The target is the probable copper-transporting ATPase HMA5, or perhaps one domain of it.

Target sequence: MAAMGGSGSSHRLGRASLVGKYLEVLAKGKTSDAIAKLMNLTPDTAILLTLDSEGNVVGEEEIDSRLIQKNDVIKIIPSAKVASDGLVIWGQSHVNESMITGEARPVAKRKGDTVIGGTMNENGVACTRQL

Starting nanobody: QVQLQESGGGLVQAGGSLRLSCAASGSISNLAVMGWYRQAPGKLRELVAAITSSGSTDYADSVKGRFTISRDNAKNTVYLQMNSLKAEDTAVYYCNAARFTRDEDYDYWGQGTQVTVSS

Computed backbone of the complex, before any changes:
Amino acid sequence: MAAMGGSGSSHRLGRASLVGKYLEVLAKGKTSDAIAKLMNLTPDTAILLTLDSEGNVVGEEEIDSRLIQKNDVIKIIPSAKVASDGLVIWGQSHVNESMITGEARPVAKRKGDTVIGGTMNENGVACTRQL
Amino acid sequence: QVQLQESGGGLVQAGGSLRLSCAASGSISNLAVMGWYRQAPGKLRELVAAITSSGSTDYADSVKGRFTISRDNAKNTVYLQMNSLKAEDTAVYYCNAARFTRDEDYDYWGQGTQVTVSS
Repeated sequence: MAAMGGSGSSHRLGRASLVGKYLEVLAKGKTSDAIAKLMNLTPDTAILLTLDSEGNVVGEEEIDSRLIQKNDVIKIIPSAKVASDGLVIWGQSHVNESMITGEARPVAKRKGDTVIGGTMNENGVACTRQL
Repeated sequence: QVQLQESGGGLVQAGGSLRLSCAASGSISNLAVMGWYRQAPGKLRELVAAITSSGSTDYADSVKGRFTISRDNAKNTVYLQMNSLKAEDTAVYYCNAARFTRDEDYDYWGQGTQVTVSS
């Protein structure tokens, strides 16, 4: 008798969850070269926080980075590419800016600091207001 | 004005669990993000976990799988369930919250609660 640990996955049609799961699996099991390749093939996207007039988060969705507008609030999660220039308004992280500055040491970012589009967020979470 | 009050810290053996609570009070409408930071002696404060008012969560890699953040919007209270605690988790844990407006973005901090993990 063969016993298989089958996972009963449901097909919830959240567009972002399929892409996110694919990237997560590959990033966990891949060499640094393979991870760099996947990042180059992944469409540039951002996590938009939608706020109502009272400041409540009423939506969170992954959008094409070309749809980002000034003053949008973008959440940057671990290992995500910074989609566009922004001002950190909450949270804290370290960002790899070597593609811009040549400096290999990640740069600390906290409220009031600027993040640069095209750089790579490392282990933290931040919310940014787009410039 | 918003005040954040943490509770639930203490001394625990490695491998044990603690649950932190942080209640927000004052002139609150809604807080877009709430979370937990921690600071160990001689180290910089680091984000541990965050949760939005819509319930989306994010964690630092060092705690993923061991810690769970949750939020009760009706009570404006955020919780941090900490399981499988390690000596490296010893720190002062701070509750933090953010409110975003068109004019200005605000953050608020609790006073902190000590978590000590003995080995």

The site is a patch of strands and loops, including the target's Val57, Glu60, Lys75, Ile89, Trp90, Lys111 and Arg129. Numbering is sequential along each chain and follows no antibody scheme. Every structure and outcome here is a computer's prediction, with nothing measured at the bench.

Each round makes two swaps in the incumbent, the best nanobody so far, and they carry forward only if the variant is superior.

Problem: The binder's CDR2 residue Asp58 forms a salt bridge with target Lys75 and touches Val125, while its CDR3 residue Ala97 has no lasting contact. What does D58R/A97L do?

Solution: The variant is far inferior by the score, with no reliable pose. Arginine may be repelled by Lys75, although Leu97 could also contribute.

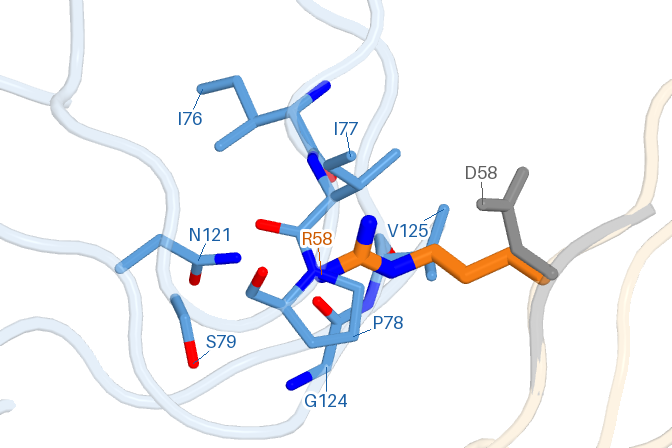
D58R overlaid on the earlier pose near target Ile77 and Val125, with the old side chain gray, the new orange and target residues blue. In every panel, a dashed line is a polar contact in that particular model; the description keeps to bonds found in a majority of the models.

Problem: In CDR3, Phe100 nestles among target Leu51, Val73, Ile89, Trp90 and Cys127; in CDR2, Tyr59 grazes target Pro78. How does Y59W/F100Y fare?

Solution: It is expected to reduce affinity greatly. No dependable complex emerges, perhaps because a hydroxyl is costly to bury in this greasy patch.

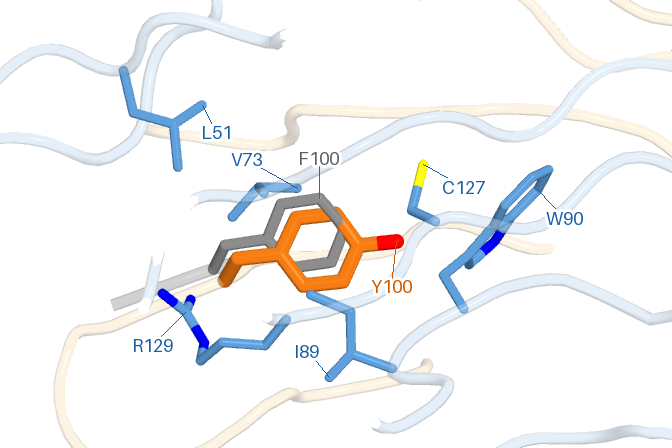
F100Y overlaid on the earlier pose, with target Leu51, Ile89 and Trp90.

Problem: Asn30 in CDR1 hydrogen-bonds to target Asn56. Asp105 in CDR3 contacts target Ile89 and Lys111 and pairs with Arg129. What follows from N30S/D105Y?

Solution: By the score it is far inferior, and its placement is uncertain. Tyrosine cannot keep the salt bridge, but the contacts do not settle the cause.

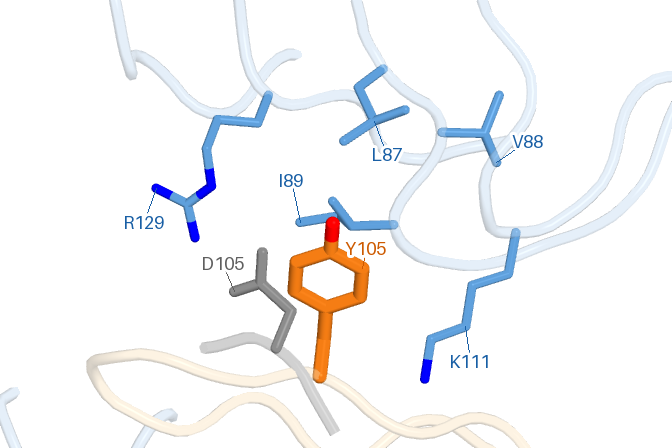
D105Y beside target Ile89, Lys111 and Arg129.

Problem: Within CDR3, Asn96 hydrogen-bonds to target Trp90, and Asp107 forms a salt bridge with target Lys111. What about N96M/D107Y?

Solution: These swaps are expected to reduce affinity sharply, and leave no trustworthy pose. Trading two small polar partners for bulkier groups is a plausible cause.

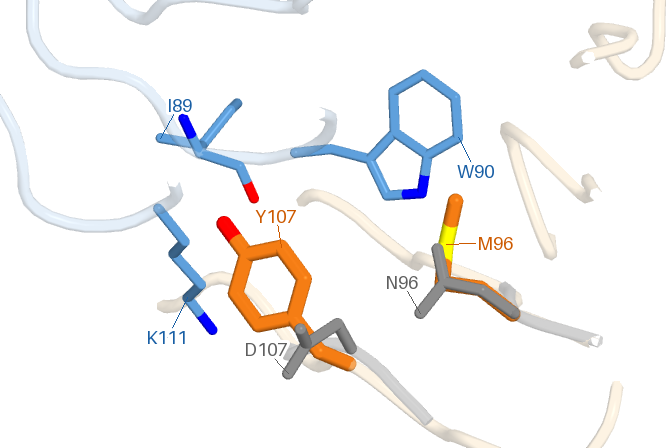
N96M/D107Y overlaid on the earlier pose, with target Trp90 and Lys111.

Problem: Val33 in CDR1 leans on target Trp90, and the binder's Asp58 pairs with target Lys75. Where does V33I/D58E land?

Solution: It is superior by the score and becomes the incumbent. Ile33 may cover Trp90 more fully, and Glu58 keeps the salt bridge despite lying near the target's negative Glu60. Binder Ser54 gains a backbone hydrogen bond to target Val57, while some contacts elsewhere lapse.

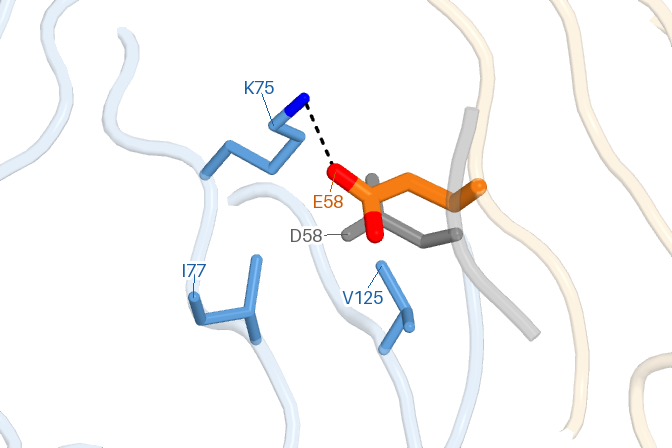
D58E beside target Lys75, Ile77 and Val125.

Problem: Ser53 in CDR2 hydrogen-bonds to the backbone of target Val57, and binder Asp107 rests against target Lys111. What comes of S53R/D107S?

Solution: The pair is far inferior by the score, with no convincing pose. Arginine may crowd the target backbone, and serine removes a charge complementary to Lys111.

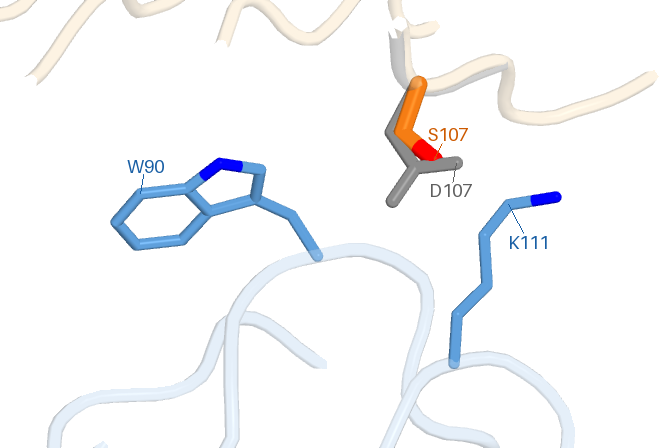
D107S overlaid on the earlier pose near target Trp90 and Lys111.

Problem: The binder's Glu58 and Asp107 meet target Lys75 and Lys111, respectively. How does E58N/D107Y compare?

Solution: It is expected to reduce affinity. Asn58 hydrogen-bonds to Lys75, and Tyr107 reaches target Ile89, Trp90 and Lys111. These contacts apparently cannot repay the lost charges and the lost backbone bond from binder Ser54.

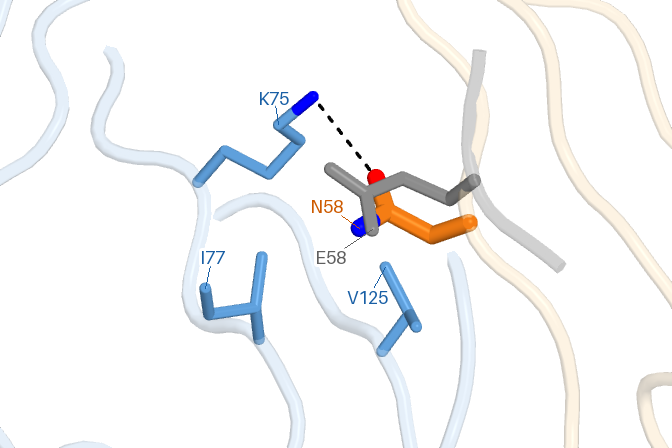
E58N with target Lys75 and Val125.

Problem: Binder Glu58 pairs with target Lys75, and Ala98 in CDR3 lies against target Trp90. What does E58P/A98L bring?

Solution: This variant is far inferior by the score and cannot be placed reliably. Proline removes the charge and may distort the backbone, while leucine may crowd Trp90.

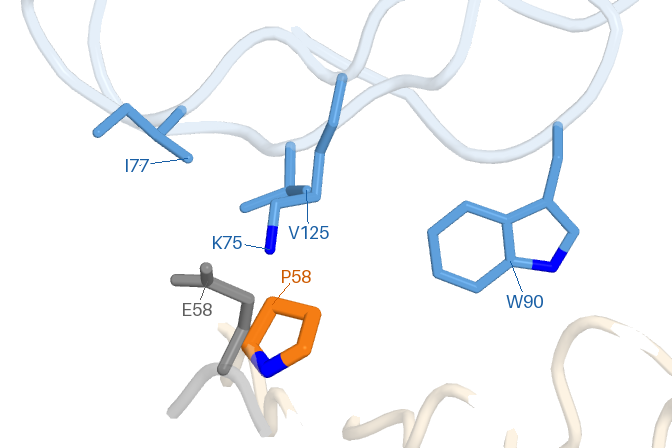
E58P near target Lys75, Trp90 and Val125.

Problem: Leu31 in CDR1 brushes target Asn56, and binder Phe100 sits against target Leu51, Ile89 and Trp90. What happens with L31F/F100H?

Solution: The swaps are expected to reduce affinity greatly. The pose is unresolved; histidine, like tyrosine, may be too polar for this patch, though neither is tested alone.

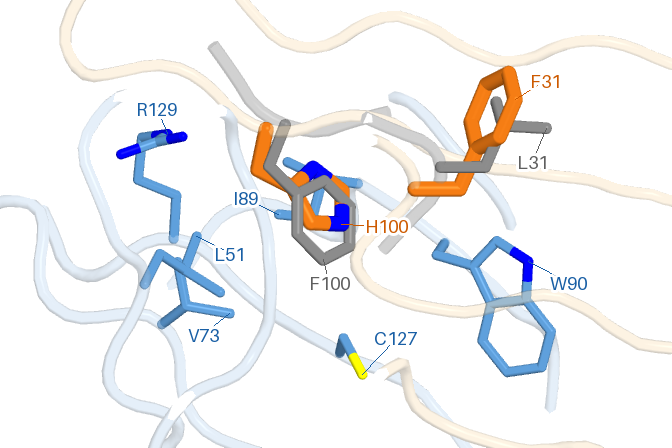
L31F/F100H, with target Leu51, Ile89 and Trp90.

Problem: The binder's Ser53 and Ser56 hydrogen-bond to the target's Val57 backbone and Glu60, respectively. How does CDR2 take S53K/S56R?

Solution: The result is far inferior by the score, without a credible pose. Although Glu60 offers an opposite charge, long cationic side chains may not fit here.

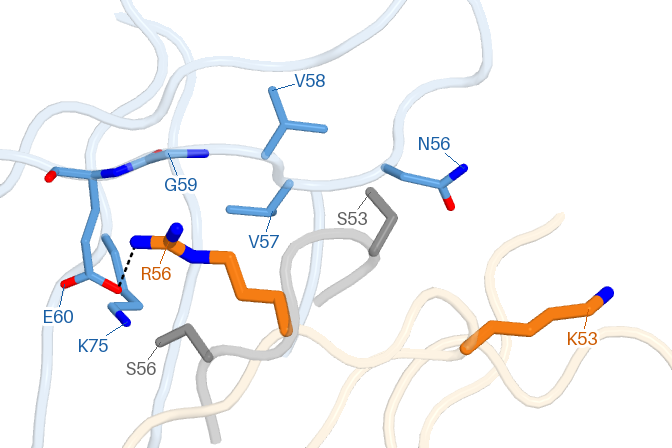
S53K/S56R near target Val57 and Glu60.

Problem: Binder Asn30 now touches target Glu54 and bonds to its backbone, while binder Ser56 bonds to target Glu60. What about N30S/S56G?

Solution: It is expected to enhance affinity greatly, making it the incumbent. Ser30 keeps the backbone bond with less bulk. Gly56 scarcely reaches Glu60, but binder Thr52 now hydrogen-bonds to it, suggesting that CDR2 settles more comfortably.

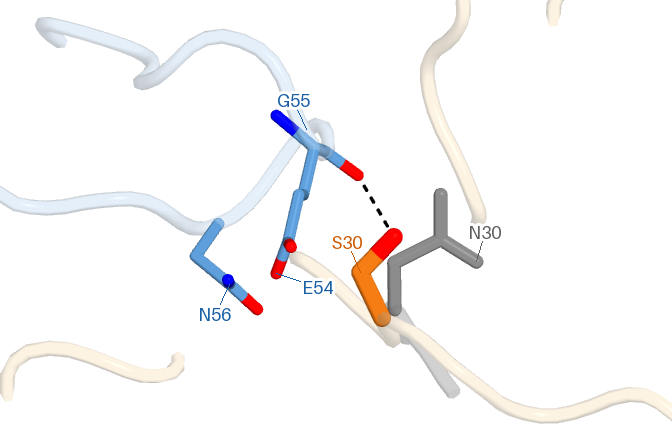
N30S beside target Glu54, Gly55 and Asn56.

Problem: Binder Gly56 skims target Glu60, and binder Asp105 pairs with target Arg129. What does G56S/D105A do?

Solution: It is inferior by the score. Ser56 bonds to target Glu60 and Lys75, while binder Thr52 loses its bond to Glu60. Ala105 still contacts target Ile89 and Lys111 but gives up the salt bridge. Either loss could matter.

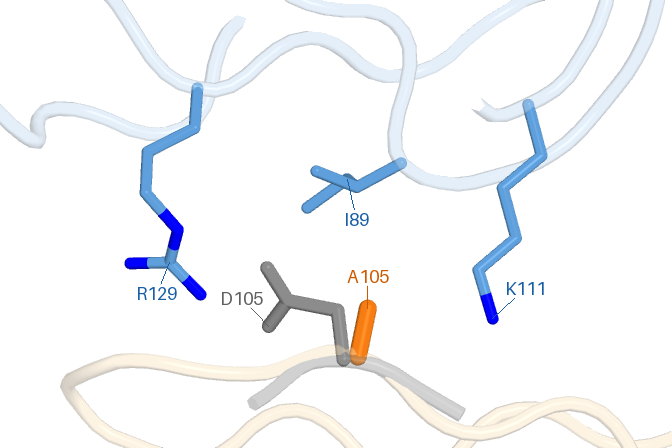
D105A with target Ile89, Lys111 and Arg129.

Problem: In CDR3, Arg102 has no stable target partner, while Asp105 pairs with target Arg129. How does R102P/D105Y fare?

Solution: It is about level by the score, so the incumbent stays. Pro102 also finds no partner. Tyr105 lies against Arg129 and hydrogen-bonds to it, perhaps compensating for the salt bridge.

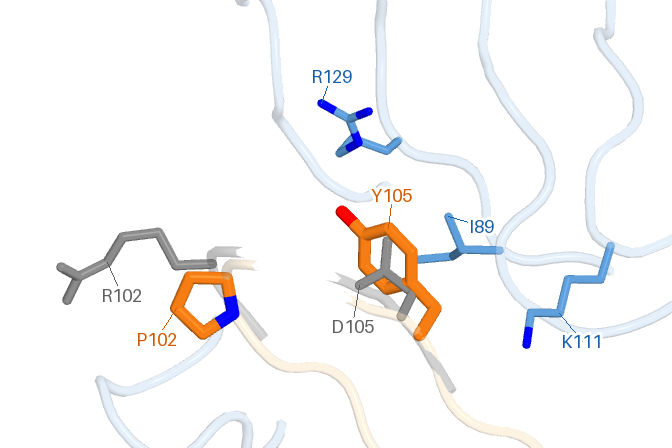
R102P/D105Y near target Ile89, Lys111 and Arg129.

Problem: Binder Ile33 rests on target Trp90, and binder Asp105 still pairs with target Arg129. What follows from I33L/D105Y?

Solution: It is expected to reduce affinity steeply, and no clear pose forms. Leucine's different branching may suit Trp90 poorly, or Tyr105 may be tolerated only alongside Pro102.

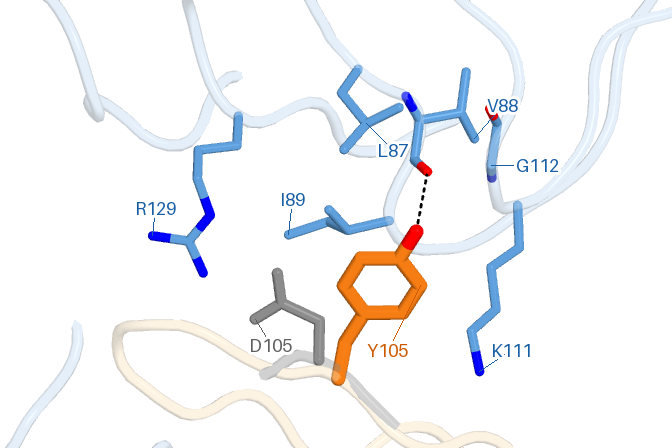
D105Y among target Ile89, Lys111 and Arg129.

Problem: In CDR2, Ala50 touches target Trp90, while Thr52 touches target Val57 and bonds to Glu60. Where does A50V/T52S land?

Solution: By the score it is inferior. Ser52 keeps both contacts and Val50 adds target Val125, while framework hydrogen bonds shift around target Gln92. The contacts offer no clear explanation.

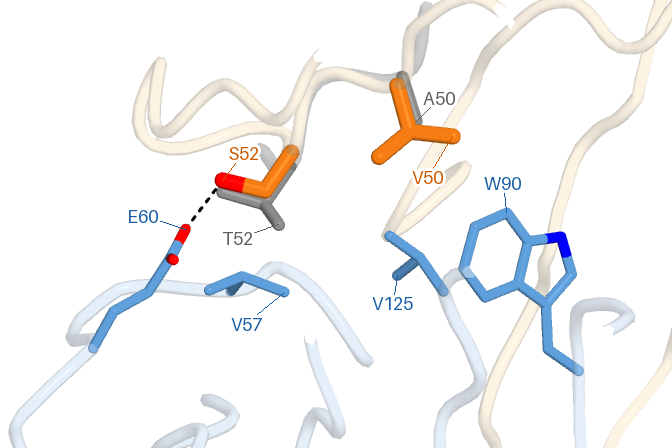
A50V/T52S with target Val57, Glu60, Trp90 and Val125.

Problem: Binder Ala50 sits against target Trp90, and binder Asp107 has a salt bridge to target Lys111. What comes of A50R/D107G?

Solution: The variant is far inferior by the score and lacks a dependable pose. Arginine probably has too little room beside Trp90, and glycine forfeits the charge pair.

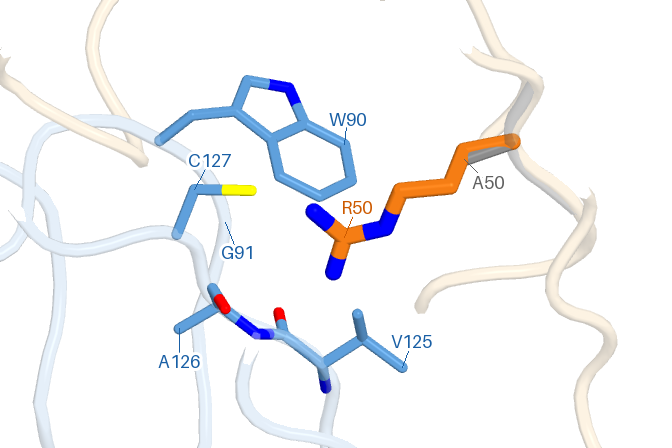
A50R overlaid on the earlier pose near target Trp90 and Val125.

Problem: Binder Ile33 contacts target Trp90, and binder Gly56 just reaches target Glu60. How does I33A/G56S compare?

Solution: It is expected to reduce affinity greatly. Ala33 still touches Trp90 but presumably covers less of it. Ser56 bonds to target Glu60 and Lys75, while binder Ser54 loses its backbone bond to target Val57.

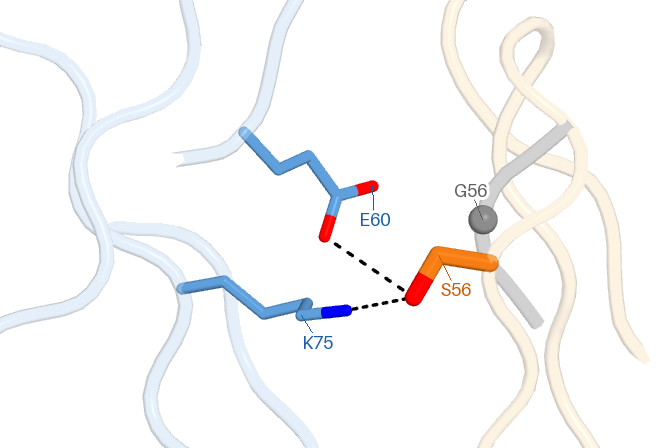
G56S beside target Glu60 and Lys75.

Problem: Binder Thr52 touches target Val57 and bonds to Glu60, which binder Gly56 only grazes. What does T52Y/G56L do?

Solution: It is superior by the score and takes over as incumbent. Tyr52 lies on Val57 without the hydrogen bond, and Leu56 rests against Glu60. Binder Glu58 loses some packing but keeps its salt bridge. The larger side chains may bury more surface, though neither can be credited alone.

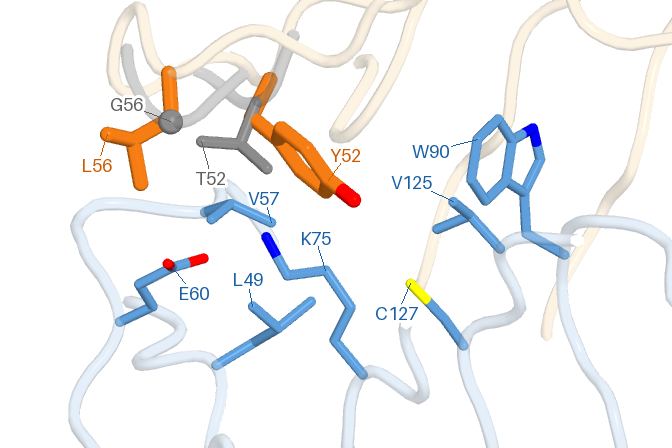
T52Y/G56L with target Val57, Glu60 and Lys75.

The best design overall carries N30S/V33I/T52Y/S56L/D58E. It is far superior to the start by the score, and its interface is predicted with confidence.

Final sequence: QVQLQESGGGLVQAGGSLRLSCAASGSISSLAIMGWYRQAPGKLRELVAAIYSSGLTEYADSVKGRFTISRDNAKNTVYLQMNSLKAEDTAVYYCNAARFTRDEDYDYWGQGTQVTVSS

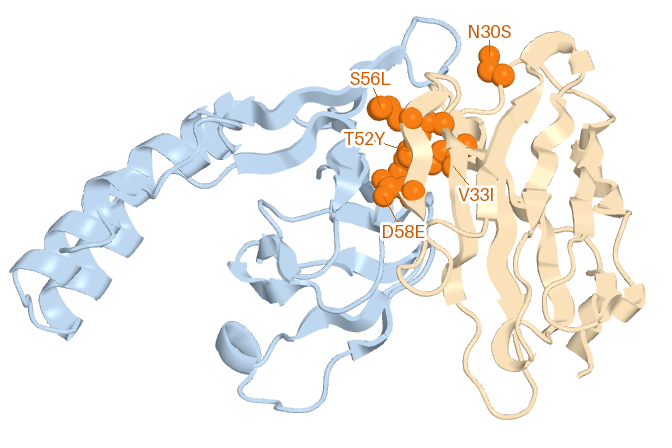
The whole final complex, with the target pale blue, the binder pale orange and side chains that differ from the start as orange spheres.

What, then, does this target want? The predictions favor a close-fitting hydrophobic collar around its Trp90, made of the binder's Ile33, Leu47, Ala50, Ala98 and Phe100, plus a hydrogen bond from Asn96. They also favor acids at binder positions 58, 105 and 107, facing target Lys75, Arg129 and Lys111, although tyrosine at 105 passes alongside Pro102.

Along the target's stretch from Glu54 to Glu60, the preferred binder has serines at 30, 53 and 54 bonding to the backbone, with Tyr52 and Leu56 together supplying packing.

Because swaps come in pairs, the cautions are inferences. In the binder, the predictions discourage extra bulk at 50 or 98, more polar rings at 100, leucine or alanine at 33, long cations at 53, and loss of the acid at 58 or 107.